Interviewer: The target is an acylphosphatase from Verrucomicrobiota: MKKRLRAIYSGRVQGVGFRATVARLARHFPLEGAIWNRRDGRVELVVEGEQSAIAGLLDAIRDTHLAPWIDSVDVLWEEPTNQLRGFSISWEEDLHSGC

The starting nanobody is: QVQLVESGGGLVQAGGSLRLSCAASGRTSSLLAQGWFRQAQGKEREFVATILIRLKMRYYTNSVKGRFTISRDDATNTVYLQMNSLKPEDTAIYYCAAGDYDNLETAEEESEYDYWGQGTQVTVSS

Designer: Every structure and binding outcome here is a computed prediction, with no assay behind it.

Interviewer: Numbering each chain sequentially, the binder's Leu55 sits in CDR2, against the target's Arg62. What's the verdict on Leu55Tyr?

Designer: Unfavorable, with much weaker predicted binding. The variant has no reliable placement on the target, so I can only suggest that the ring is too bulky for the space leucine fills.

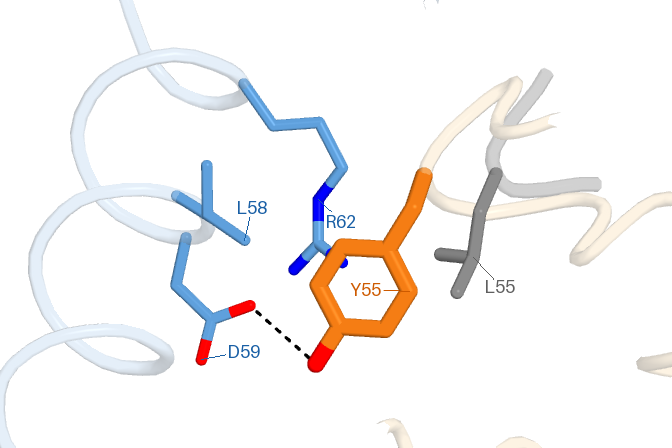
Leu55Tyr, with the old side chain in gray, the new in orange, and target Leu58, Asp59 and Arg62 in blue. Throughout, dashed lines are the polar contacts of just the one model drawn; a bond that most other predictions lack is treated as absent in the text.

Interviewer: Leu55Val offers that arginine a smaller hydrophobic group. Is complex formation favored or disfavored?

Designer: Strongly disfavored in the prediction, and the bound arrangement is uncertain. Valine is a carbon shorter and may not reach the arginine.

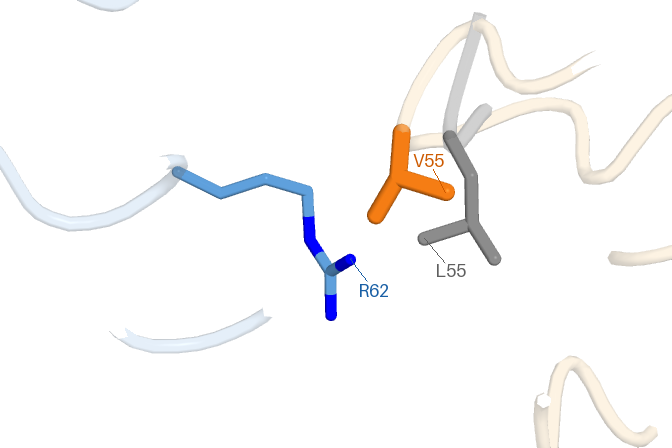
Leu55Val beside target Arg62.

Interviewer: Thr106, in the binder's CDR3, has no consistent target contact. After Thr106Leu, how does binding compare with the baseline?

Designer: It is predicted to be far worse, with no dependable pose. Direct contacts don't explain the loss.

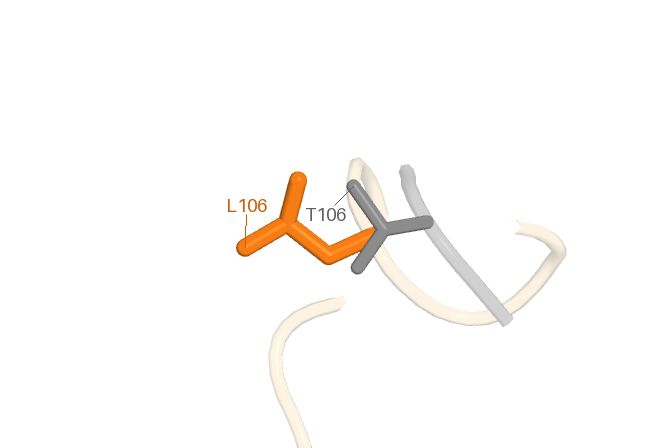
Thr106Leu, with no target residue near enough to show.

Interviewer: Tyr59 in CDR2 lies against target Val75, Leu76 and Trp77, and hydrogen-bonds to that tryptophan. Does Tyr59Gly improve or worsen binding?

Designer: It worsens predicted binding and leaves the docking unclear. Glycine removes the ring and hydroxyl and loosens the backbone, any of which could contribute.

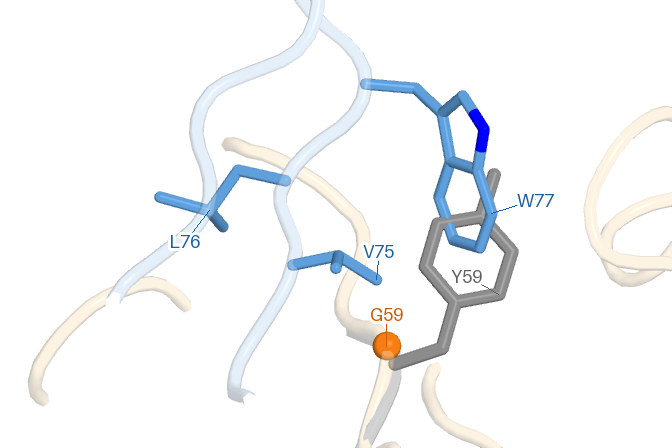
Tyr59Gly with target Val75, Leu76 and Trp77.

Interviewer: The backbone of Lys56 in CDR2 hydrogen-bonds to that of target Val73. What's the verdict on Lys56His?

Designer: Much weaker binding is expected, and no clear complex emerges. Histidine could make the same backbone bond, so that contact alone doesn't account for it.

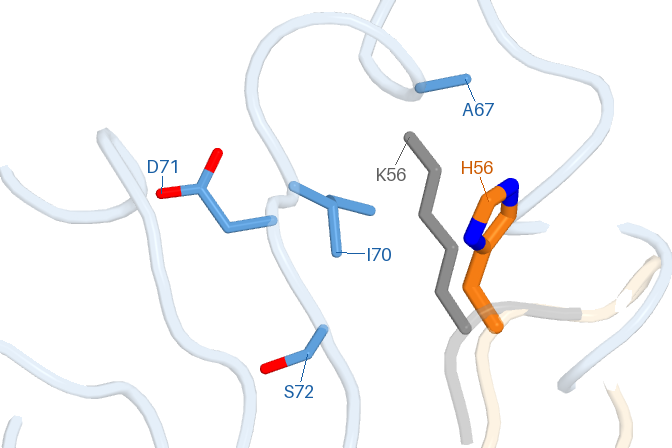
Lys56His near target Ala67, Ile70, Asp71 and Ser72.

Interviewer: Leu55Ile puts an isomer of leucine next to target Arg62. Does that favor the complex or disfavor it?

Designer: The prediction strongly disfavors it and gives no trustworthy pose. Size and hydrophobicity hardly change, which points to shape: isoleucine, like valine, branches closer to the backbone than leucine does.

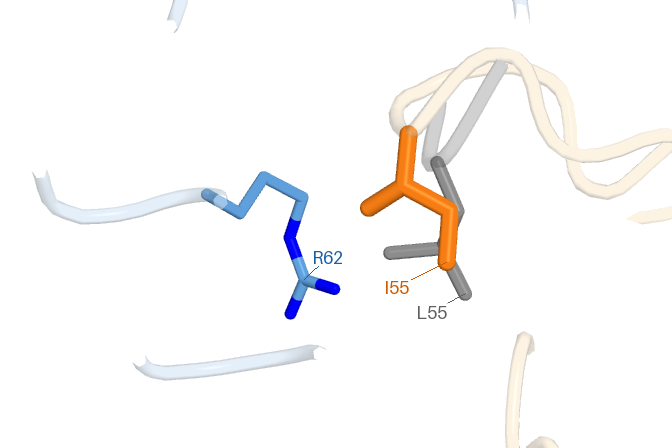
Leu55Ile beside target Arg62.

Interviewer: Tyr59Asn swaps the ring lying along target Val75 to Trp77 for a small amide. How does it compare with the baseline?

Designer: Its computed binding is far worse, and its contacts are uncertain. Asparagine can hydrogen-bond, but like glycine it lacks tyrosine's reach and broad surface, which this stretch of target strand probably needs.

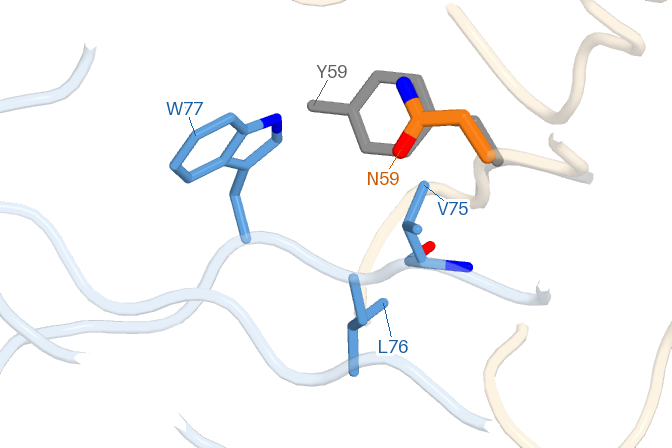
Tyr59Asn with target Val75, Leu76 and Trp77.

Interviewer: Met57 in CDR2 touches Leu58 on a target helix. Does Met57Leu help or hurt?

Designer: It hurts predicted binding, with no settled position for the binder. Methionine's flexible, unbranched chain may fit where a forked one cannot.

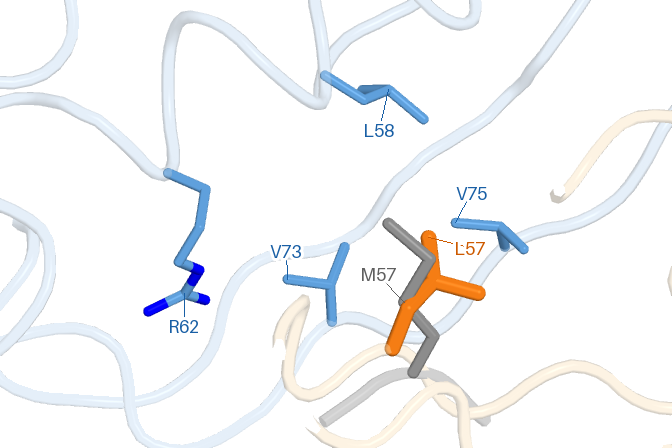
Met57Leu among target Leu58, Arg62, Val73 and Val75.

Interviewer: What's the verdict on Leu55Thr, at the contact with target Arg62?

Designer: Unfavorable: modelled binding is much weaker and the geometry unresolved. Threonine is short, polar and branched near the backbone, so it probably cannot reproduce leucine's packing.

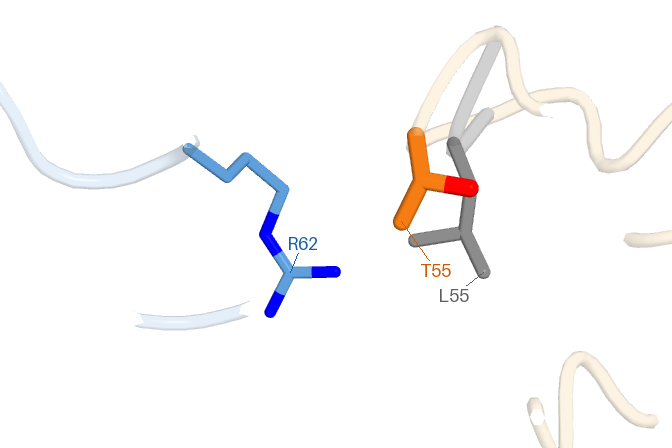
Leu55Thr beside target Arg62.

Interviewer: Arg58 in CDR2 pairs backbone to backbone with target Val73 and Val75, and rests against Asp74. Is complex formation favored or disfavored by Arg58Asn?

Designer: Favored in the prediction, and this variant becomes the baseline. Asn58 keeps those contacts and adds a hydrogen bond to target Asp74, while the binder's Met57 gains contact with target Val73. A compact amide may let the paired strands settle together more snugly.

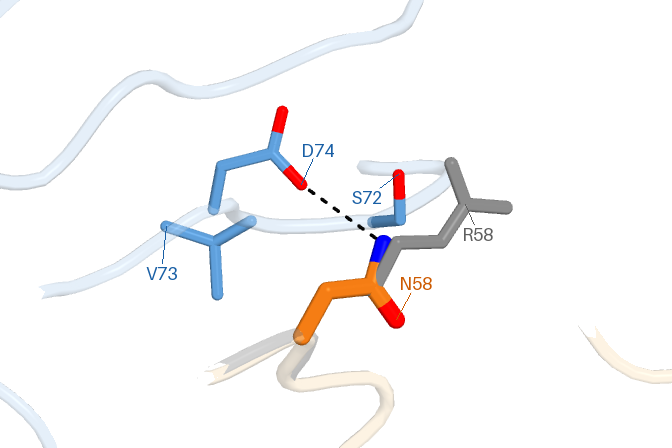
Arg58Asn with target Ser72, Val73 and Asp74.

Interviewer: Asn58Glu replaces the amide bonded to target Asp74 with an acid. How does that compare with the new baseline?

Designer: It is expected to bind far worse. No pose is reliable, but repulsion between glutamate and the target's aspartate is a likely cause.

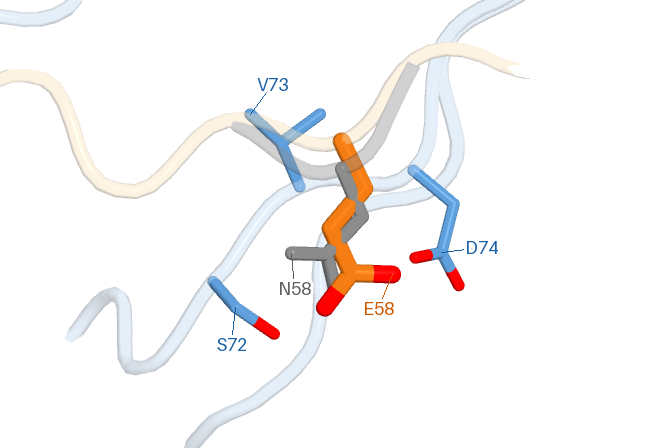
Asn58Glu overlaid on the baseline's pose, with target Ser72, Val73 and Asp74.

Interviewer: The binder's Thr106 still has no steady partner on the target. With Asn58 in place, does Thr106Leu improve or worsen binding?

Designer: It worsens computed binding. Leucine finds no lasting contact either, so the effect may be indirect, perhaps through the shape of CDR3.

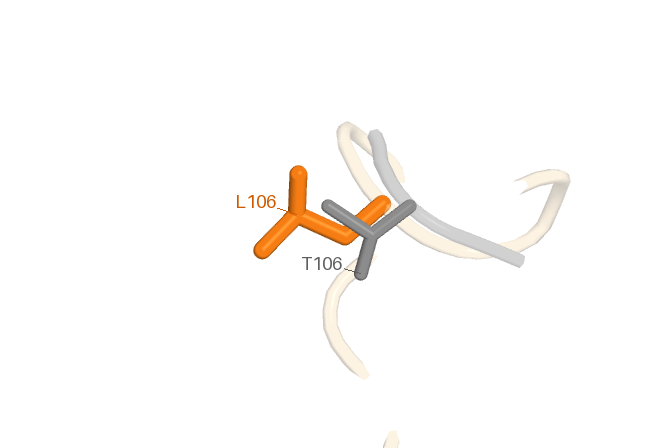
Thr106Leu, with no target residue within drawing range.

Interviewer: What's the verdict on Leu55Ser, which shortens the side chain meeting target Arg62?

Designer: Weaker predicted binding. Serine still touches the arginine, but binder Met57 loses its contact with target Val73, and framework Lys65 loses its salt bridge to target Glu78. Leucine may therefore help seat the wider interface.

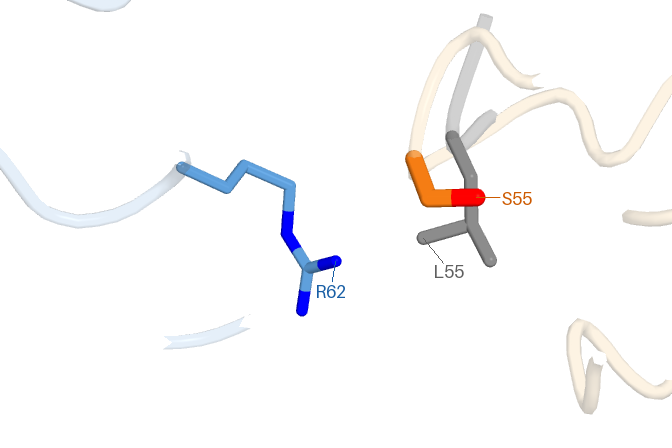
Leu55Ser beside target Arg62.

Interviewer: On this baseline, does Leu55Tyr at that same arginine contact favor or disfavor the complex?

Designer: It is predicted to disfavor it heavily, again without a credible pose. Larger, smaller and differently branched residues all lose here, suggesting a close fit to leucine's shape.

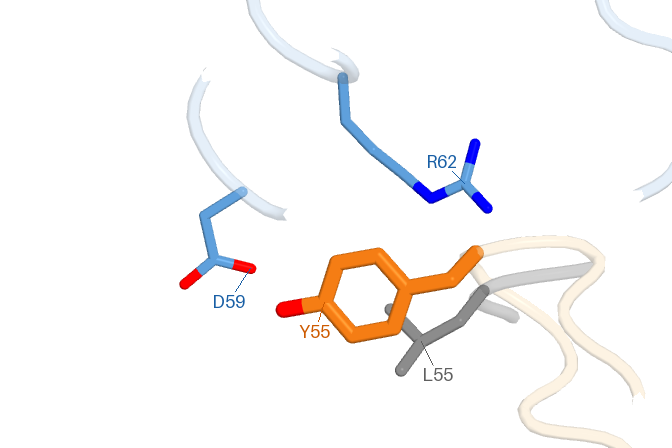
Leu55Tyr with target Asp59 and Arg62.

Interviewer: Asn58Asp changes the charge facing target Asp74 while nearly preserving shape. How does it compare with the baseline?

Designer: Modelled binding is far worse, with no well-defined complex. Aspartate lacks the amide's hydrogen-bond donor, and since acids of both lengths fare badly, charge is a likelier problem than size.

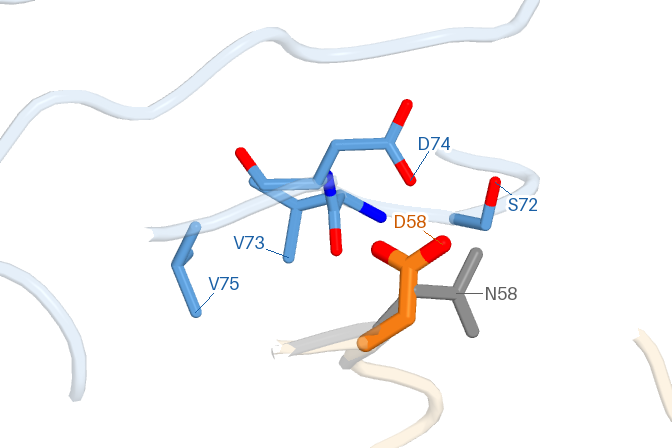
Asn58Asp overlaid on the baseline's pose, with target Ser72, Val73, Asp74 and Val75.

Interviewer: Leu104 in CDR3 leans on target Trp77. Does Leu104Phe improve or worsen binding?

Designer: It improves predicted binding and joins Asn58 in the baseline. The ring keeps target Trp77 and also reaches Leu5, Ala55 and Leu58, apparently filling a hydrophobic patch between the target's sheet and helix. Binder Glu105 shifts its packing from target Gln51 to Ala55, and binder Tyr59 loses touch with target Leu76.

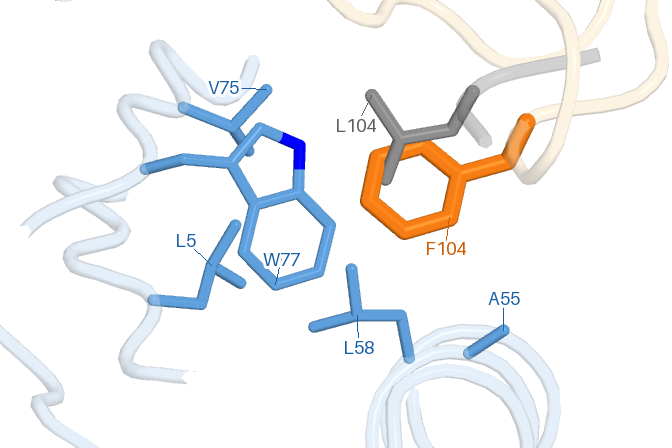
Leu104Phe among target Leu5, Ala55, Leu58, Val75 and Trp77.

Interviewer: Asn58Arg restores arginine where asparagine hydrogen-bonds to target Asp74. What's the verdict?

Designer: Unfavorable, with weaker binding expected. Arginine keeps the backbone pairing and even forms a salt bridge to that aspartate, so the contacts offer no obvious explanation. Immobilizing a long side chain and stripping water from the charges may cost more than the bridge returns.

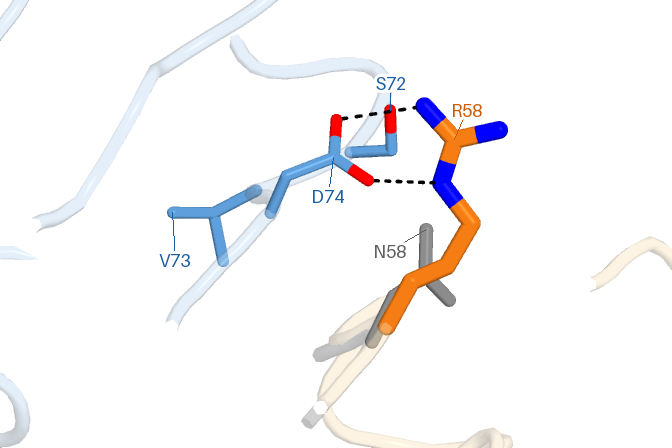
Asn58Arg with target Ser72, Val73 and Asp74.

Interviewer: Glu105 in CDR3 touches target Ala55 and makes a backbone hydrogen bond to target Gln51. Is complex formation favored or disfavored by Glu105Leu?

Designer: Strongly favored in the prediction, so the substitution is carried forward. Leu105 nestles against both of those helix residues, and framework Asn62 gains a hydrogen bond to the backbone of target Trp77. Leucine probably covers this surface without the cost of partly burying a charge.

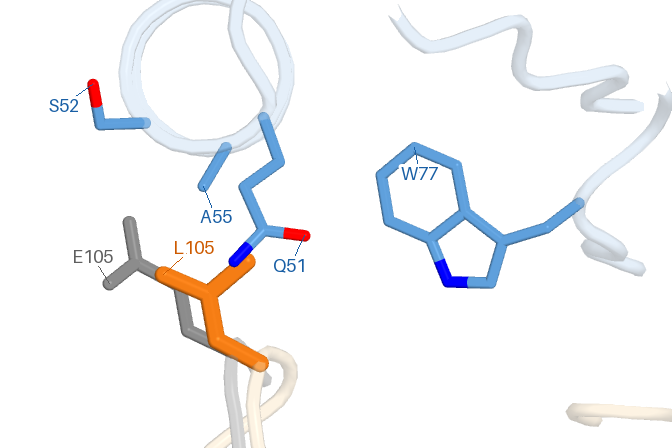
Glu105Leu with target Gln51, Ser52, Ala55 and Trp77.

Interviewer: The binder's Phe104 contacts target Leu5, Ala55, Leu58 and Trp77. Following Phe104Leu, how does binding compare with the baseline?

Designer: It is computed to be worse. Leucine retains only the tryptophan contact, although binder Tyr59 recovers target Leu76. The ring's wider reach seems to matter even with Leu105 beside it.

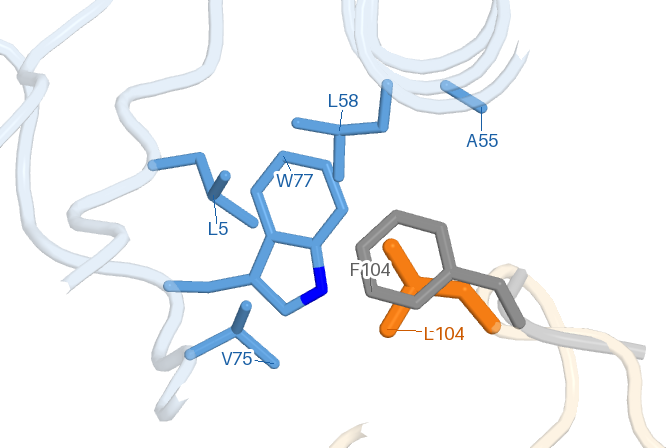
Phe104Leu among target Leu5, Ala55, Leu58, Val75 and Trp77.

Interviewer: Which design is best overall?

Designer: Arg58Asn/Leu104Phe/Glu105Leu, which has a confidently modelled interface and far better predicted binding than the start. Its sequence is: QVQLVESGGGLVQAGGSLRLSCAASGRTSSLLAQGWFRQAQGKEREFVATILIRLKMNYYTNSVKGRFTISRDDATNTVYLQMNSLKPEDTAIYYCAAGDYDNFLTAEEESEYDYWGQGTQVTVSS

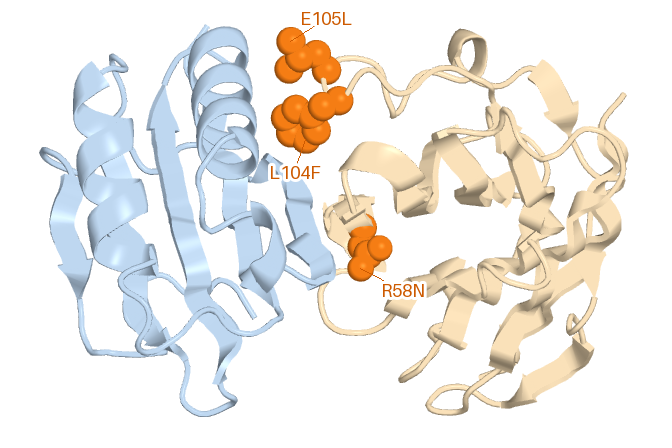
The final complex, with the target in pale blue, the binder in pale orange and the Arg58Asn/Leu104Phe/Glu105Leu side chains as orange spheres.

Interviewer: What does this target want from a binder?

Designer: The predictions favor backbone pairing along its strand at Val73 and Val75, supplied by binder Lys56, Asn58 and framework Tyr60. Along that binder segment, they prefer leucine at 55 against target Arg62, flexible methionine at 57, a small neutral amide at 58 facing target Asp74, and tyrosine at 59 against target Val75 and Trp77.

In CDR3 they favor hydrophobic side chains: phenylalanine at 104 to span the target's sheet and helix, and leucine at 105 against target Gln51 and Ala55.

In the binder, they argue against acids at 58, small residues at 59, histidine at 56 and even conservative swaps at 55 or 57. They also prefer threonine to leucine at 106, so a position without a steady target contact is not necessarily free to change.